# Mutating a minibinder against an ABM domain protein

A lone tryptophan lay among two methionines, a phenylalanine and many acidic side chains at the binding site of the target, an ABM domain-containing protein from Thermoleophilia. The binder was a helical design of 78 residues. All structures and outcomes here were computed, not measured.

Target sequence: MFASVRRYRLRSGSIDDLLHLVDTDFAESVQEMDGFLEYQVLECGNGEIITITTFKDRRSAEESATMAADWVRDTLTRRFDLARLEGFVGEVAISRASEDVTVPARY

Starting binder: SPLPPAEQIKLLKARAKLLSYSEQIELLKSIPNLLVKLAIIKFVKDRAEAEGGEAAEAFLKALKKVKEEAHEEVARRQ

Backbone model:
Amino acid sequence: MFASVRRYRLRSGSIDDLLHLVDTDFAESVQEMDGFLEYQVLECGNGEIITITTFKDRRSAEESATMAADWVRDTLTRRFDLARLEGFVGEVAISRASEDVTVPARY
Amino acid sequence: SPLPPAEQIKLLKARAKLLSYSEQIELLKSIPNLLVKLAIIKFVKDRAEAEGGEAAEAFLKALKKVKEEAHEEVARRQ
């Protein structure tokens, strides 16, 4: 189990509009990938956003990072002033979740 | 301008349901967006595995080659 973690800063524009587009396009698309397990987006304050994309295997997690970078370039940079700060892929060594996990339904 | 990837996936799933296995191979080769292509590869793979049979097995062998070519293209972009 491997996660791609990517950090961005939205320097201007609506964070809610950005997150809606991420949810309804990239998130809907990437969940269709083979080995997909989970996609989470953290709104960290001060325009900082962290995406966490989890797959069964390292290759898929690495590929998701490439596809995310392409999608951001092709879809977001025309409408948003979004800076890419860092990214990495790691093996998930510990995973715990409650049965009551709740996810946002939509934006 | 092209449709968003999520919309392309929706339309191509609907299209693939109407195609023979050989036509699905040709459809996949025509998809330029790698996110879209890999999503449709998974969709048609899962359907063929559920159907089973000799035609499905032959399709899955051909699909494996298309999938590996798609992964190689992603690697070239990294």

Each step mutated the baseline, meaning the best binder so far.

## Step 1: Leu35 to Phe and Lys42 to Ala

Following Leu35 to Phe and Lys42 to Ala, predicted binding was greatly reduced. In the baseline's third helix, Leu35 nestled against target Phe26, Ser29, Met33 and Met67, while Lys42 lay against Met33 and Asp34. The variant could not be placed reliably. The ring may have crowded the patch, or alanine may have removed useful packing.

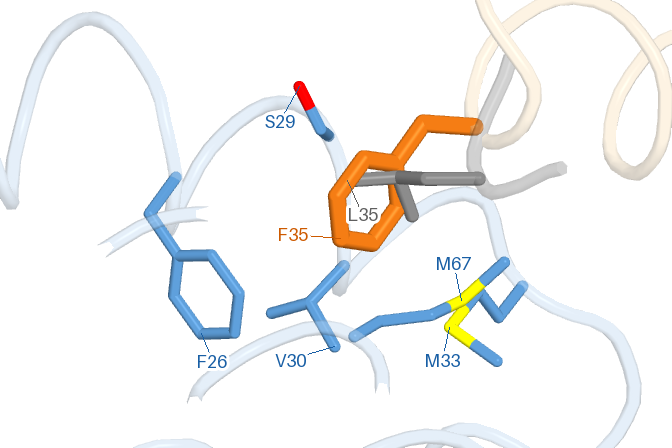
Leu35 to Phe, with the old side chain gray, the new one orange, and target Phe26, Ser29, Val30, Met33 and Met67 blue. In every panel, a dashed line is a polar contact in that particular model; the discussion ignores those that don't recur across predictions.

## Step 2: His71 to Trp

With His71 changed to Trp, the complex was predicted to form far less readily. His71, in the fourth helix, had touched target Arg59 and hydrogen-bonded to Glu63. No dependable binding arrangement emerged, perhaps because a bulky, rigid indole suited this charged surface poorly.

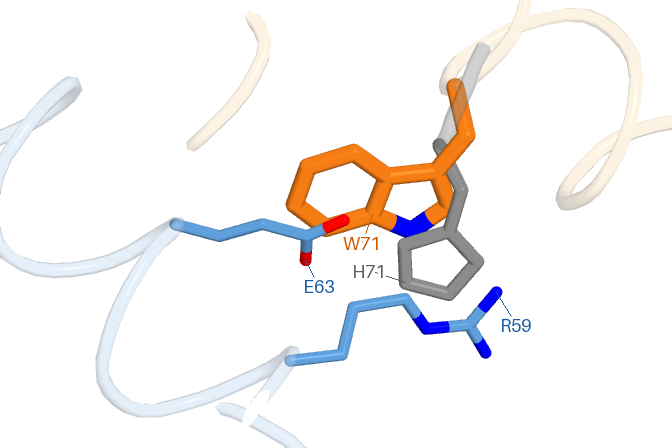
His71 to Trp, overlaid on the baseline pose beside target Arg59 and Glu63.

## Step 3: Ala6 to Ser and Ile9 to Gly

With Ala6 to Ser and Ile9 to Gly included, the binder was expected to underperform the baseline. Ser6 kept the backbone hydrogen bonds to target Asp25 and Ser29 and added bonds to Asp25 and the Thr24 backbone. Gly9 lost isoleucine's packing against target Ser29. That loss, or glycine's tendency to loosen helices, may have outweighed the new bonds.

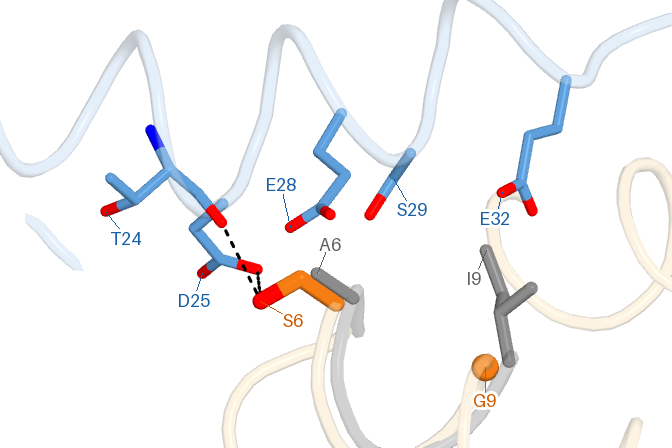
Ala6 to Ser and Ile9 to Gly near target Thr24, Asp25 and Ser29.

## Step 4: Val74 to Phe

Taken alone, Val74 to Phe was predicted to bind less tightly. Both side chains rested on target Glu63 and Thr66. Elsewhere, binder Leu34 and Leu35 gained packing, but Lys42 lost target Met33 and Arg77 lost its salt bridge to target Asp70. The larger ring may have shifted the interface.

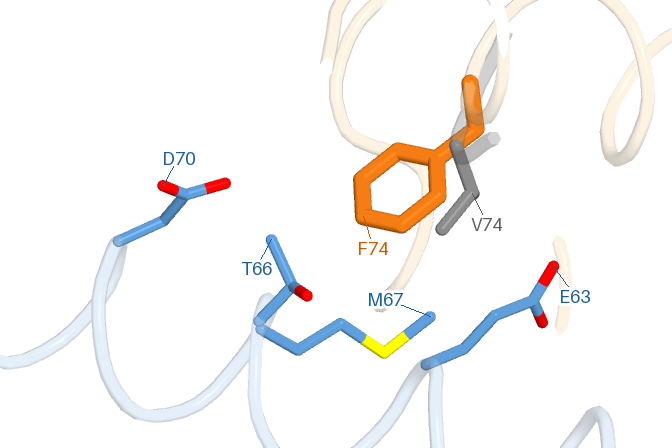
Val74 to Phe beside target Glu63, Thr66, Met67 and Asp70.

## Step 5: Ile9 to Tyr and Glu68 to Phe

After Ile9 to Tyr and Glu68 to Phe, modelled binding fell sharply, and the binder's placement became uncertain. Phenylalanine could not replace Glu68's salt bridge to target Arg59, and tyrosine may have been too large beside target Ser29. Either could have been responsible.

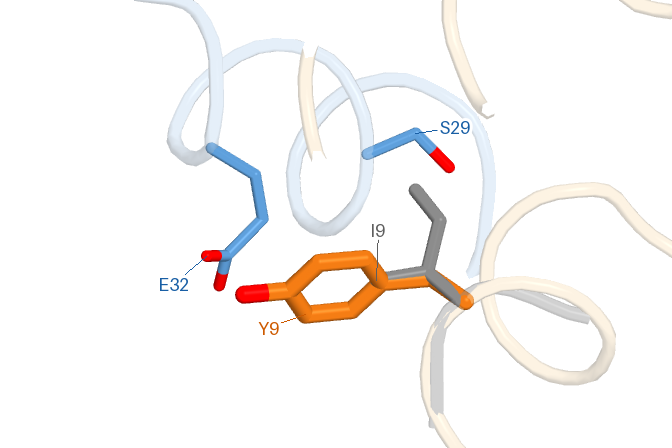
Ile9 to Tyr, overlaid on the baseline pose near target Ser29 and Glu32.

## Step 6: Leu34 to Met

When the binder underwent Leu34 to Met, the complex was predicted to form about as readily. Both side chains only grazed target Met67, which suggested a peripheral position. The baseline kept Leu34.

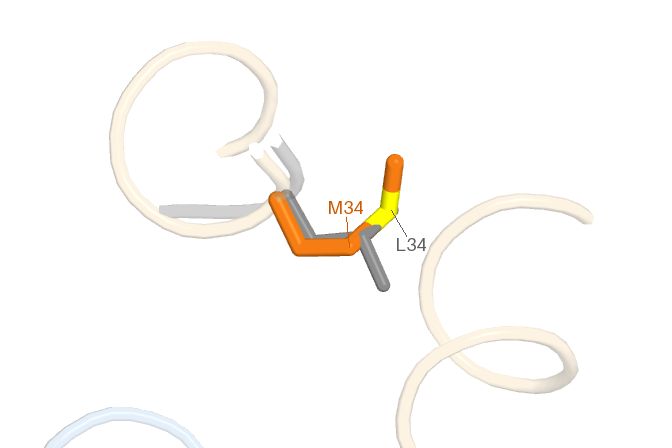
Leu34 to Met, with no target residue near enough to draw.

## Step 7: Leu35 to Thr and Lys42 to His

Carrying Leu35 to Thr and Lys42 to His, the binder was expected to fall far short of the baseline. It had no well-defined position on the target. Threonine offered less nonpolar surface to the hydrophobic patch, and histidine lacked lysine's reach and steady charge near target Asp34, but their effects were not separated.

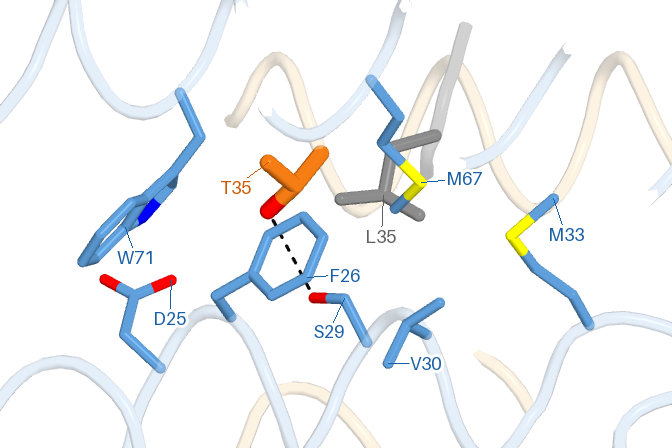
Leu35 to Thr among target Phe26, Ser29, Met33, Met67 and Trp71.

## Step 8: Leu35 to Ile

On its own, Leu35 to Ile was predicted to bind less tightly, and no trustworthy complex emerged. Isoleucine matches leucine in size but branches nearer the backbone, so the patch around target Phe26 and Met33 appeared sensitive to shape.

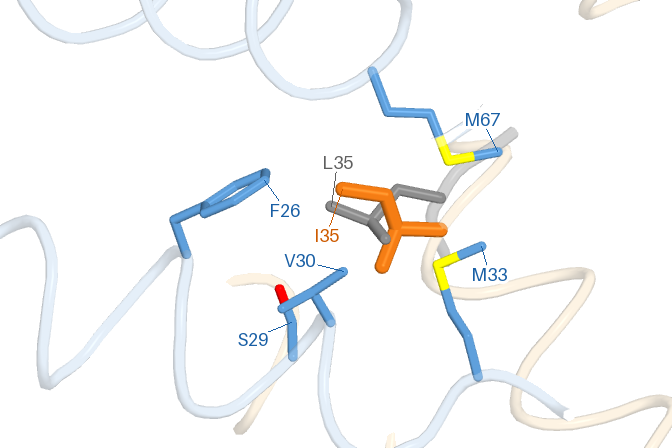
Leu35 to Ile facing target Phe26, Ser29, Met33 and Met67.

## Step 9: His71 to Arg

Following His71 to Arg, predicted binding was greatly enhanced. Arg71 kept the packing against target Arg59 and Glu63 and formed salt bridges with Asp57 and Glu63. Binder Lys45 also gained a bridge to target Asp34. Reaching both acids with one long, positive side chain apparently outweighed repulsion from target Arg59. This variant became the baseline.

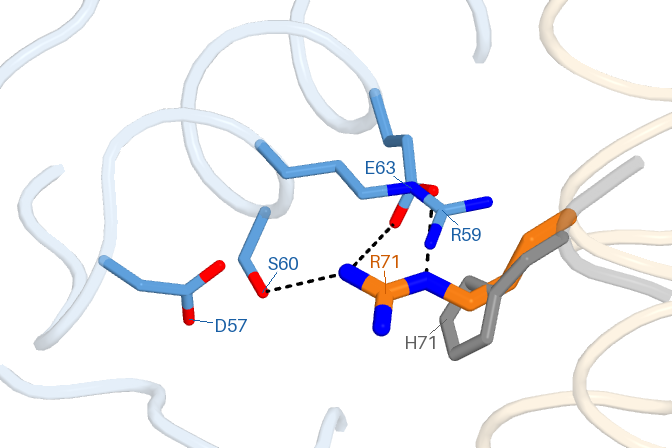
His71 to Arg beside target Asp57, Arg59, Ser60 and Glu63.

## Step 10: Lys13 to Tyr and Gln78 to Val

With Lys13 to Tyr and Gln78 to Val, the complex was expected to form much less readily. Tyr13 traded a salt bridge with target Glu32 for a hydrogen bond and packing, and the terminal Val78 lost glutamine's faint contact with target Thr66. Binder Lys10 gained a bridge to target Glu28. The lost charge pair was a plausible cause, though it was not isolated.

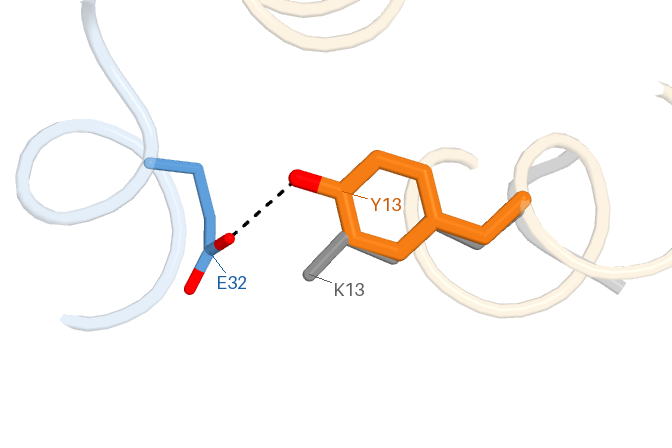
Lys13 to Tyr beside target Glu32.

## Step 11: Leu35 to Met

With Leu35 to Met included, the binder was predicted to outbind the baseline. Met35 touched the same target residues, Phe26, Ser29, Met33 and Met67, while binder Gln78 gained a hydrogen bond to target Thr66. A flexible, unbranched chain may have fitted the patch more closely. Met35 was carried forward with Arg71.

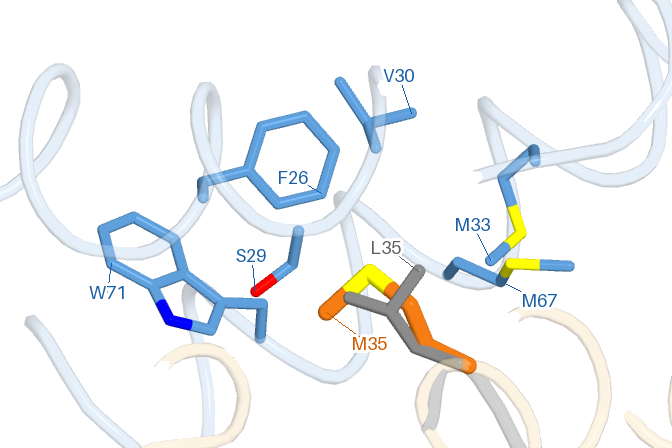
Leu35 to Met among target Phe26, Ser29, Met33 and Met67.

## Step 12: Ala75 to Glu

By itself, Ala75 to Glu was modelled as binding about as tightly as the baseline. Alanine had made no lasting contact. Glutamate bridged to target Arg59 but also approached target Glu63, so attraction and repulsion may have cancelled. The baseline kept Ala75.

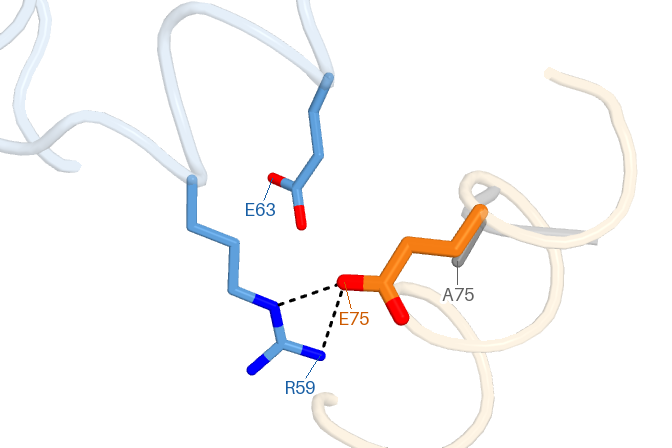
Ala75 to Glu near target Arg59 and Glu63.

## Step 13: Ala6 to Arg and Lys45 to Arg

After Ala6 to Arg and Lys45 to Arg, computed binding was reduced. Arg6 kept alanine's contacts, added packing against target Thr24 and Glu28, and hydrogen-bonded to the Thr24 backbone. Arg45 preserved the bridge to target Asp34. These contacts did not explain the decline.

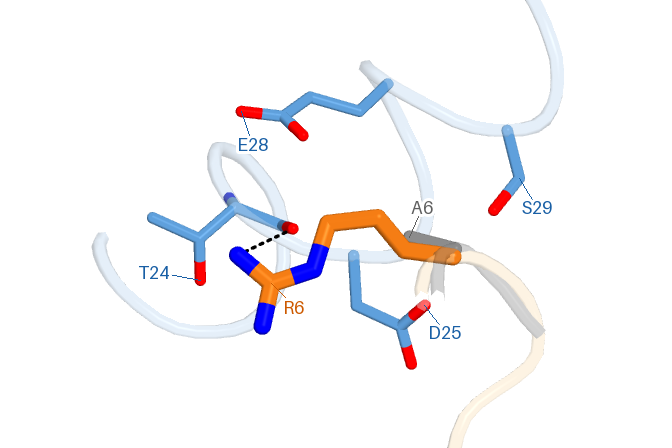
Ala6 to Arg near target Thr24, Asp25, Glu28 and Ser29.

## Step 14: Ala6 to Arg

When the binder underwent only Ala6 to Arg, the complex was predicted to form less readily. Arg6 gained a salt bridge to target Glu28 and a bond to the Thr24 backbone, but lost its packing and backbone bond with Asp25. Those contacts had survived in step 13, so their loss could not explain both results. Ordering a long side chain here may have carried its own cost.

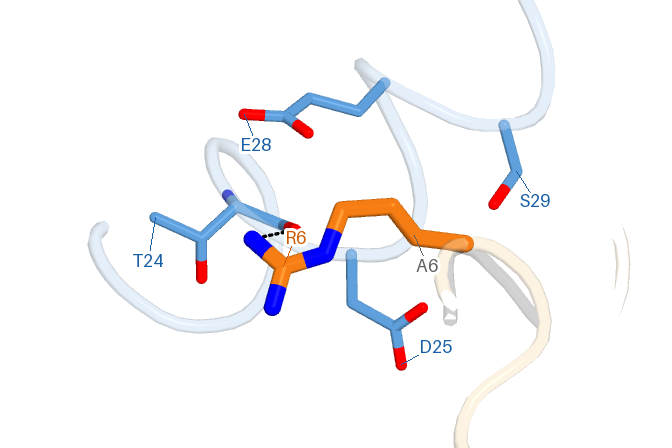
Ala6 to Arg beside target Thr24, Asp25, Glu28 and Ser29.

## Step 15: Pro4 to Thr and Met35 to Leu

Carrying Pro4 to Thr and Met35 to Leu, the binder was expected to trail the baseline by a wide margin. Thr4 settled against target Asp25, which proline had only brushed, and Leu35 kept methionine's partners. Binder Pro5 lost target Trp71, while Ile9 and Lys10 gained contacts with target Glu32 and Glu28, respectively. Step 11 suggested that restoring leucine accounted for at least part of the drop.

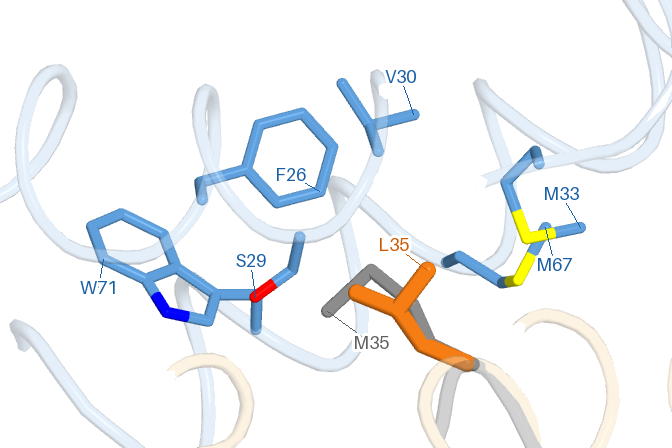
Met35 to Leu among target Phe26, Ser29, Met33, Met67 and Trp71.

## Step 16: Lys42 to Glu and Arg71 to Gln

Taken together, Lys42 to Glu and Arg71 to Gln gave far weaker predicted binding, with no reliable bound structure. Glutamine could not keep arginine's salt bridges to target Asp57 and Glu63, and Glu42 would have put a negative charge near target Asp34. Both plausibly hurt on this acidic surface.

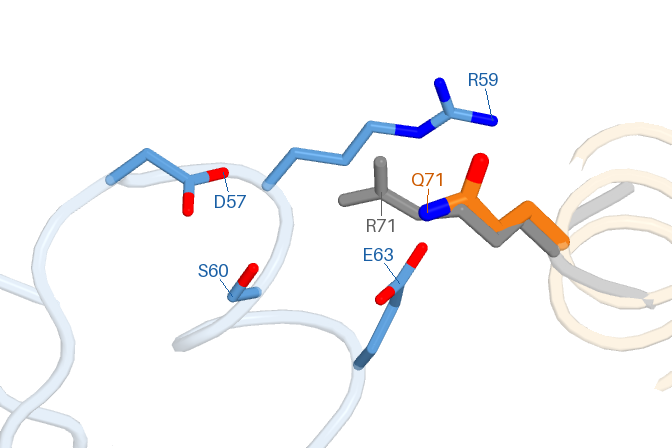
Arg71 to Gln, overlaid on the baseline pose beside target Asp57, Arg59, Ser60 and Glu63.

## Step 17: Pro4 to Thr and Pro5 to Thr

Following Pro4 to Thr and Pro5 to Thr, predicted binding was enhanced. Thr4, just before the first helix, leaned on target Asp25. Thr5 gave up proline's contact with target Trp71, but touched Ser29 and made a backbone hydrogen bond to Asp25. Replacing proline frees a backbone NH, which may have helped, although neither mutation was tested alone. Both entered the baseline.

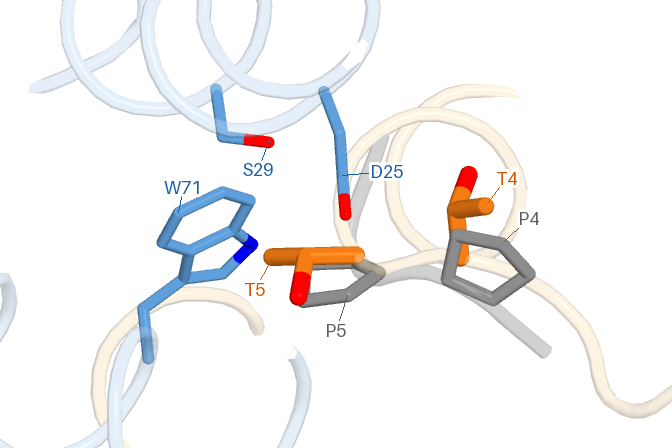
Pro4 to Thr and Pro5 to Thr near target Asp25, Ser29 and Trp71.

## Step 18: Met35 to Glu

With Met35 changed to Glu, the complex was expected to form far less readily, and its geometry was uncertain. Burying a carboxylate against target Phe26, Met33 and Met67 probably meant shedding water with no positive partner in return. The baseline kept Met35.

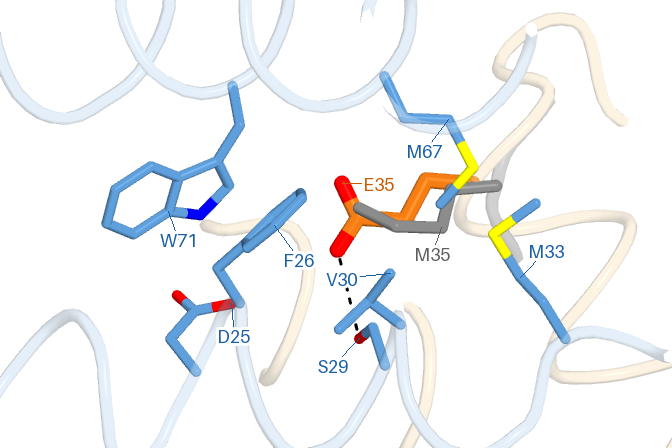
Met35 to Glu among target Phe26, Ser29, Met33 and Met67.

## The resulting design

The best design combined Pro4 to Thr, Pro5 to Thr, Leu35 to Met and His71 to Arg. It was predicted to bind far better than the starting binder, with a confidently modelled interface.

Final binder: SPLTTAEQIKLLKARAKLLSYSEQIELLKSIPNLMVKLAIIKFVKDRAEAEGGEAAEAFLKALKKVKEEAREEVARRQ

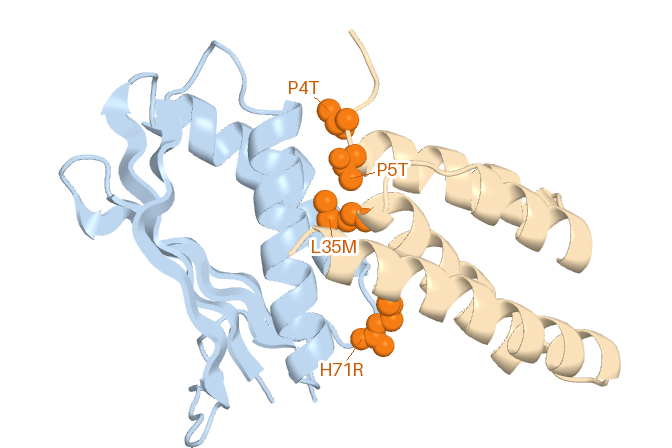
The whole complex, with the target pale blue, the binder pale orange and the mutated side chains as orange spheres.

## What the predictions favored

Binder positions 35 and 71 stood out in carrying the interface. At 35, the predictions favored a nonpolar chain without branching near the backbone, methionine ahead of leucine, against target Phe26, Met33 and Met67. At 71, they favored arginine, able to pair with both target Asp57 and Glu63.

Near target Asp25 and Ser29, they favored Thr4 and Thr5 together, with a small Ala6. Binder Ile9, Lys13, Lys42 and Glu68 also seemed worth keeping, though each was changed only alongside another mutation.

The predictions disfavored isoleucine or a negative charge at 35, bulky aromatics at 71 and 74, and arginine at 6. Extra contacts alone did not ensure stronger predicted binding, as the new salt bridges at positions 6 and 75 showed.